The target is an EVE domain-containing protein from Pasteurellaceae.

Target sequence: MKKYWWVNQSTKKGYAQNKIIWAPEKNKQGNRVPHWDSLFDANIGDEVIHYTDGYIVGISQVIGKAKKASNPYPDNLQWGINGKQLTIEYYEINPIHKEAIHLNIRKDDKSVFDKNGHVKQGYFFLIDDMLQQEIKKLLEKNNHEAL

Starting minibinder sequence: MKRNLTPEQEAIFRRGIEELRALVESGSVKSPENLEVAKLYVRQFGARPAAGEADFSDLLMLAFFLKKVAQ

The two are predicted to dock like this:
């Protein structure tokens, strides 16, 4: 069954992120991080919702499984050199503000949002069924003209 | 519960997949990166029953991709 993922990005574009999603192997304490290792759970054909600064800004399709990879951001080595990357085909959309997702849906969601309806701190999350169906409705409403 | 395309949207999706298949077969997708993506779309959705498994996000991404490779 196709899965839907959410990635929290530090910038709207990020050149490497348009074709890959990369995460470090371990944090500074030497521990693996579940929401980084979740990249290994994504399959070819899965979809990714790209979020930054209050907006869903893009969608992508997974086109290659996660594999070990060096940090693609030479100016941002604070995350270390070793990691893993997922290969994607990325598309910019008409942005959707997170508040377009009804507050009750966000507060009830346990996958991406916290109990107050704010996006959880973290990187790469599997999206629960109710949230992904709401996001698809918003995609259709907000991006139907692209057809 | 799955959200399927409307009959009109499904027809648009099917025409888009057939257009993409024709571009691949004629060698019209020049970029190696784009060709790889195109082949994945055709493999995933090229059979008639598989087109019924697409949702709106698949249709949207196909529409963007076709526009990209037509340039």
């Amino acid at each position: 069954m196709k899965k839907y993922w959410w990635v929290n990005q530090s910038t709207k574009k990020g050149y490497a992120q348009n074709k890959i999603i990369w995460a470090p192997e371990k944090n500074k304490q030497g521990n693996r991080v579940p929401h980084w290792d979740s990249l290994f759970d994504a399959n070819i054909g899965d979809e990714v919702i790209h979020y930054t600064d209050g907006y869903i800004v893009g969608i992508s399709q997974v086109i290659g499984k996660a594999k070990k990879a060096s940090n693609p951001y030479p100016d941002n080595l604070q995350w270390g050199i070793n990691g893993k990357q997922l290969t994607i085909e990325y598309y910019e959309i008409n942005p959707i503000h997170k508040e377009a997702i009804h507050l009750n849906i966000r507060k009830d969601d346990k996958s991406v949002f916290d109990k107050n309806g704010h996006v959880k701190q973290g990187y790469f999350f599997l999206i629960d069924d109710m949230l992904q169906q709401e996001i698809k409705k918003l995609l259709e409403k907000n991006n139907h003209e692209a057809l | 519960m799955k959200r399927n395309l409307t009959p009109e949207q499904e027809a648009i999706f099917r025409r888009g997949i057939e257009e993409l298949r024709a571009l691949v077969e004629s060698g019209s997708v020049k970029s190696p990166e784009n060709l790889e993506v195109a082949k994945l779309y055709v493999r995933q959705f090229g059979a008639r029953p598989a087109a019924g498994e697409a949702d709106f996000s698949d249709l949207l991404m196909l529409a963007f991709f076709l526009k990209k490779v037509a340039q």

The structures and binding effects described here may be plausible, but all are computed, not measured.

## Variant 1

The binder takes phenylalanine in place of Arg3 and isoleucine in place of Ser57. By the model, it is about as likely to bind, so the parent sequence stays. Phe3, in a loop, gains packing against target Lys136, Lys137 and Glu140. Ile57, in helix 3, trades a hydrogen bond to target Glu47 for nonpolar contact, so gains and losses may cancel.

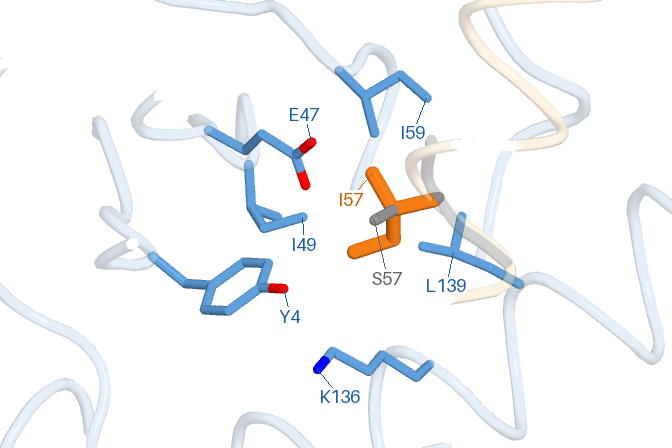
Isoleucine (orange) in place of Ser57 (gray), with target Tyr4, Glu47, Lys136 and Leu139 (blue). Each close-up shows one of several predicted models, with close polar atoms joined by dashes; the discussion ignores those that don't recur across predictions.

## Variant 2

Glutamine in place of Ile12 and histidine in place of Phe65 make binding more likely in the model, and both are kept. Gln12, in helix 1, only grazes the target. His65 preserves ring packing against target Tyr91 and adds a hydrogen bond that phenylalanine cannot make, a plausible benefit, though neither mutation is tested alone.

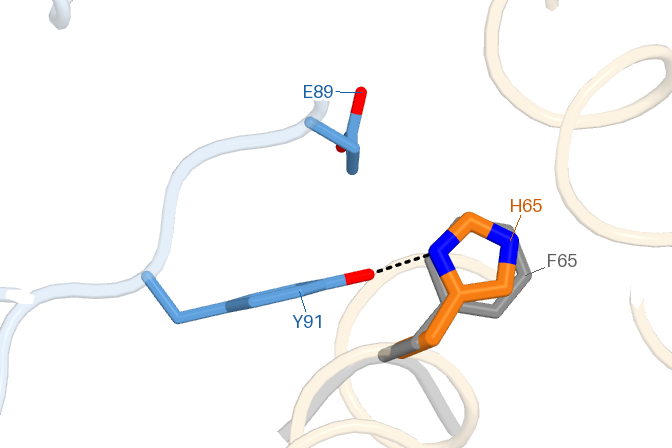
Histidine in place of Phe65, with target Glu89 and Tyr91.

## Variant 3

With alanine in place of Arg48 and leucine in place of Met61, the design is predicted to be far less likely to bind. Alanine cannot replace the hydrogen bonds Arg48 makes from helix 2 to the target's Gly45 backbone and Gln61. Leu61 keeps most of methionine's contacts, which suggests the arginine is the greater loss.

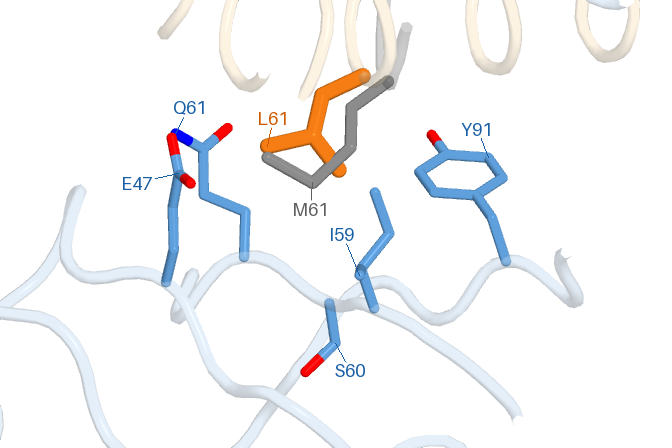
Leucine in place of Met61, with target Glu47, Ile59, Gln61 and Tyr91.

## Variant 4

Next come tryptophan in place of Phe64 and tyrosine in place of Lys67. The model finds binding much less likely and cannot place the binder reliably. In the parent sequence, Phe64 rests against target Tyr91 and Ala146, and Lys67 hydrogen-bonds to that alanine's backbone. Bulkier rings may not fit there.

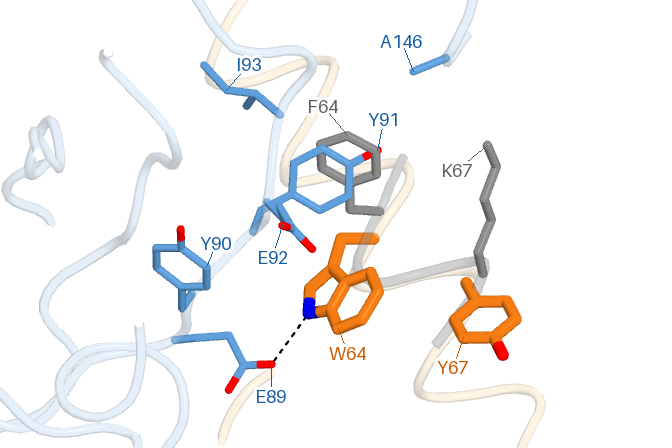
Tryptophan and tyrosine in place of Phe64 and Lys67, with target Tyr91, Ile93 and Ala146.

## Variant 5

Glutamine in place of Arg3 and leucine in place of Asp58 leave the design far less likely to bind, by the model. No dependable structure emerges. Arg3 hardly meets the target, whereas Asp58 forms a salt bridge with target Lys2, so losing that charge pair is the likelier cause.

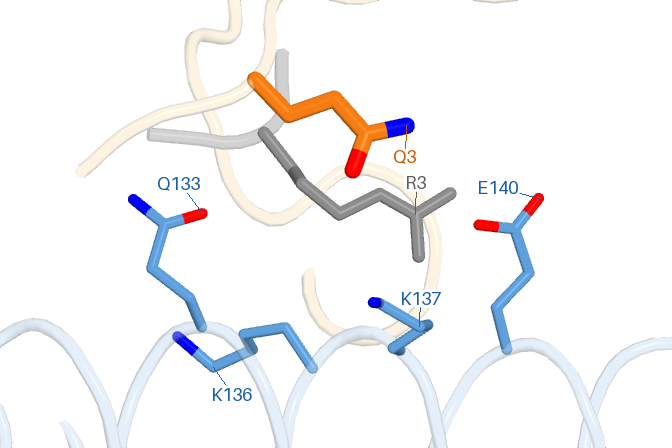
Glutamine in place of Arg3, overlaid on the parent's pose, with target Gln133 and Lys136.

## Variant 6

This variant has serine in place of the binder's Lys2, arginine in place of Leu40 and serine in place of Gln44. Binding is computed to be much less likely. The serines remove only marginal contacts. Arg40 still lies against target Ile63, but a charged side chain probably suits that hydrophobic neighbor less than leucine does.

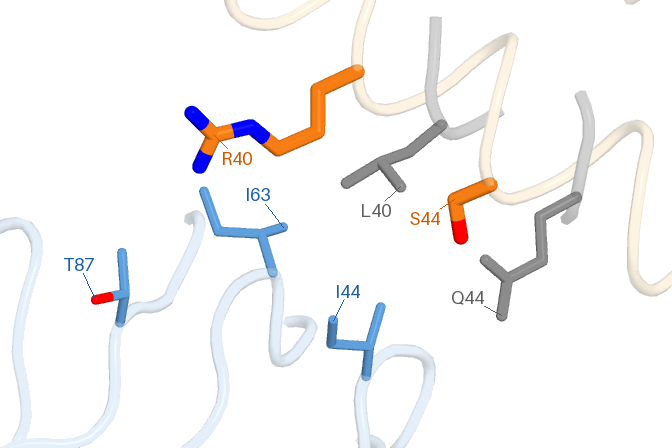
Arginine and serine in place of Leu40 and Gln44, with target Ile44, Ile63 and Thr87.

## Variant 7

Isoleucine in place of Val37, leucine in place of Gln44 and isoleucine in place of Met61 give a design more likely to bind, by the model. It becomes the parent sequence. The larger Ile37 reaches target Ile63, Leu44 settles against target Gly45, and Ile61 holds most of methionine's contacts. Fuller hydrophobic packing along helix 2 may explain the shared gain.

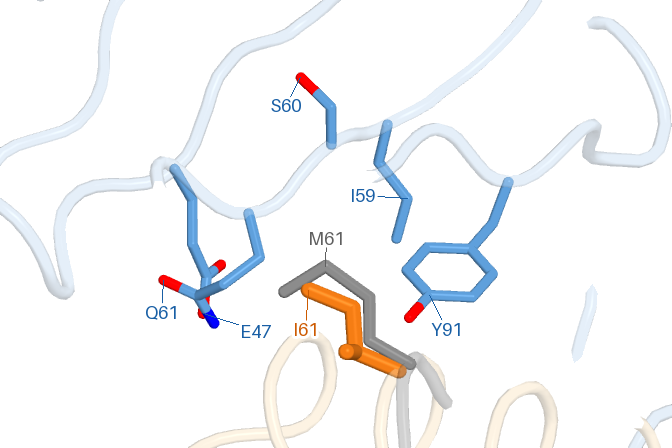
Isoleucine in place of Met61, with target Glu47, Ile59, Gln61 and Tyr91.

## Variant 8

The mutations are glutamine in place of Leu44, tryptophan in place of Leu60 and histidine in place of Ile61. The model rates binding far less likely. Trp60 touches more of the target and His61 hydrogen-bonds to target Glu47, but Gln44 gives up the packing against target Gly45. Crowding, or burying a polar ring, may outweigh the added contacts.

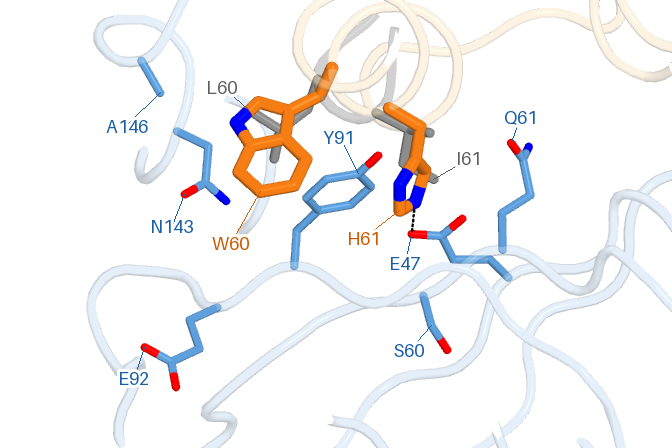
Tryptophan and histidine in place of Leu60 and Ile61, with target Glu47, Tyr91 and Asn143.

## Variant 9

With leucine in place of Pro49 and threonine in place of Ser57, predicted binding is more likely, and both mutations carry forward. Thr57 keeps the hydrogen bond to target Glu47, adds one to target Lys2, and packs against target Ile59 and Lys136. Position 49 makes no lasting contact either way, though removing proline may steady helix 2.

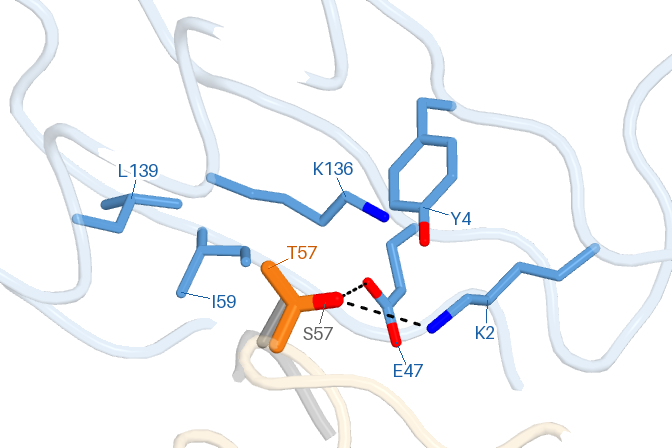
Threonine in place of Ser57, with target Lys2, Glu47, Ile59 and Lys136.

## Variant 10

Serine in place of Thr57 and methionine in place of His65 leave the modelled likelihood of binding about the same, and neither is kept. Ser57 loses packing but adds a hydrogen bond to target Tyr4, while Met65 only brushes target Tyr91. Neither threonine's methyl group nor histidine's hydrogen bond appears essential.

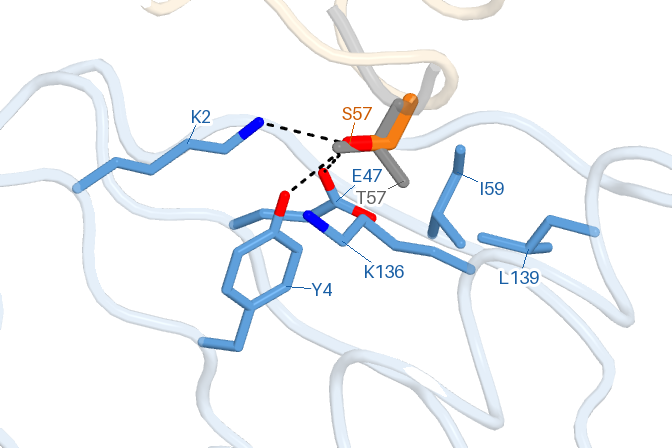
Serine in place of Thr57, with target Lys2, Tyr4 and Glu47.

## Variant 11

Here the binder carries tryptophan in place of Tyr41 and leucine in place of Arg48. By the model, it is much less likely to bind. Trp41 still hydrogen-bonds to target Tyr91, but leucine's side chain cannot bond to the target's Gly45 backbone. As in variant 3, suspicion falls on losing arginine, although the larger ring may contribute.

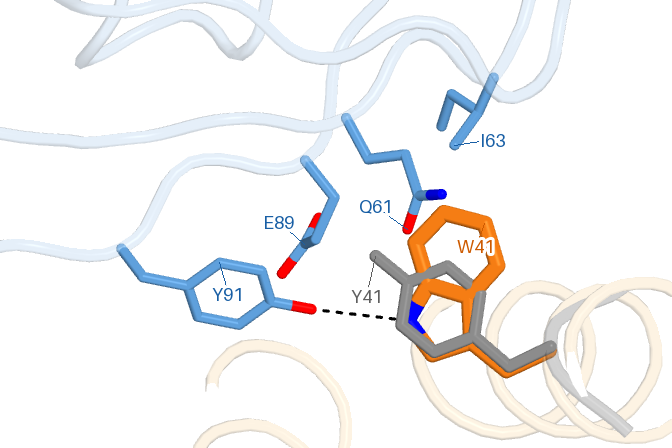
Tryptophan in place of Tyr41, with target Gln61, Ile63 and Tyr91.

## Variant 12

Given threonine in place of Arg3 and asparagine in place of Gln12, the model finds binding about equally likely, and the parent sequence stands. Thr3 removes a positive charge near target Lys136, while the shorter Asn12 loses a hydrogen bond to the target's Leu147 backbone. These effects may be small or offsetting.

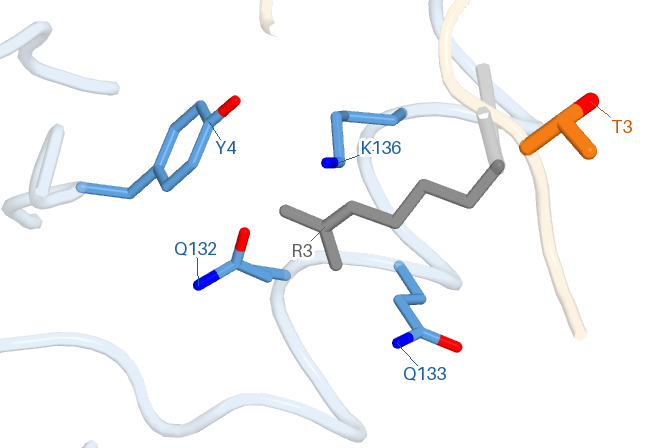
Threonine in place of Arg3, with target Gln133 and Lys136.

## Variant 13

Lysine in place of Thr57 and leucine in place of Lys67 make predicted binding far less likely, with no trustworthy placement of the binder. Leucine cannot keep the hydrogen bond to the target's Ala146 backbone. Lys57 would bring a long, positive side chain beside target Lys2 and Lys136, where repulsion and crowding are plausible.

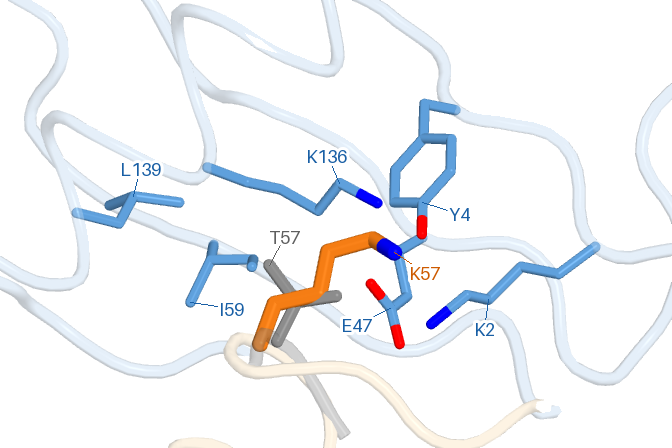
Lysine in place of Thr57, overlaid on the parent's pose, with target Lys2, Glu47 and Lys136.

## Variant 14

A design with tyrosine in place of Leu44 and glutamine in place of Leu60 is much less likely to bind, according to the model. Tyr44 hydrogen-bonds to the target's Gly45 backbone while binder Arg48 loses its bond there, suggesting competition. Position 60 shifts from target Asn143 to target Ile59, a hydrophobic partner that may suit glutamine poorly.

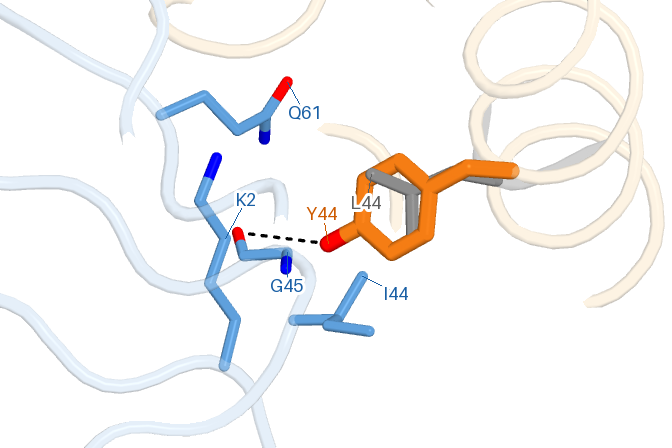
Tyrosine in place of Leu44, with target Ile44, Gly45 and Gln61.

## Variant 15

With leucine in place of Ile37 and isoleucine in place of Lys67, binding is predicted to be about as likely, so neither is adopted. Leu37 covers the same target residues, Ile63 and Glu89. Ile67 loses the hydrogen bond to target Ala146 at little apparent cost, which points to Lys57 as the main problem in variant 13.

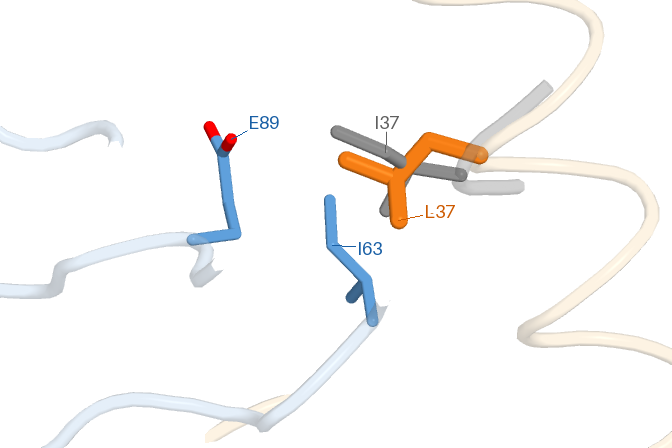
Leucine in place of Ile37, with target Ile63 and Glu89.

## Variant 16

This variant combines valine in place of Arg3, isoleucine in place of Leu40 and valine in place of Phe45. The model judges it far less likely to bind. Val3 gains contact with target Lys136, but Ile40 loses leucine's packing against target Ile44 and Ile63, and Val45 loses a faint contact with target Gln61. Together with variant 6, this suggests that leucine's shape matters at position 40.

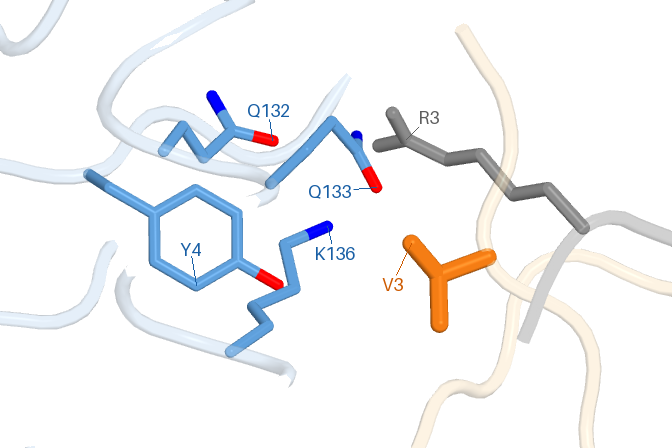
Valine in place of Arg3, with target Gln133 and Lys136.

## What the predictions favor

The best design is variant 9, which the model finds far more likely to bind than the starting sequence. Its accumulated mutations are Gln12, Ile37, Leu44, Leu49, Thr57, Ile61 and His65.

Final sequence: MKRNLTPEQEAQFRRGIEELRALVESGSVKSPENLEIAKLYVRLFGARLAAGEADFTDLLILAFHLKKVAQ

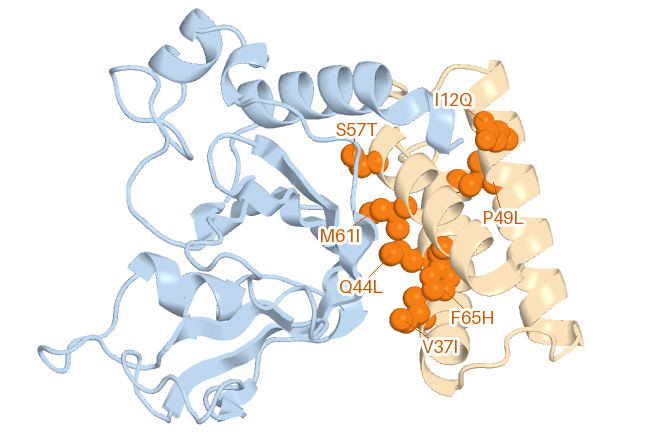
The final complex, with the target pale blue, the binder pale orange and the mutated side chains as orange spheres.

Because the mutations come in groups, preferences at single positions are inferences. On binder helix 2, the predictions favor aliphatic side chains against target Ile44, Gly45 and Ile63: isoleucine or leucine at 37, and leucine at 40 and 44. They also favor keeping Arg48 hydrogen-bonded to the target's Gly45 backbone.

On helix 3, they favor a compact residue such as threonine at 57, with binder Asp55 and Asp58 nearby to pair with the target's lysines. Hydrophobic Phe56, Leu60, Ile61 and Phe64 supply the binder's packing, and the last two join its Tyr41 and His65 around target Tyr91. Binder positions 3, 12, 65 and 67 appear more forgiving.

The changes to avoid are positive charge at 40 or 57, removal of Arg48 or Asp58, polar side chains at 60 or 61, and bulkier rings at 44, 60 or 64.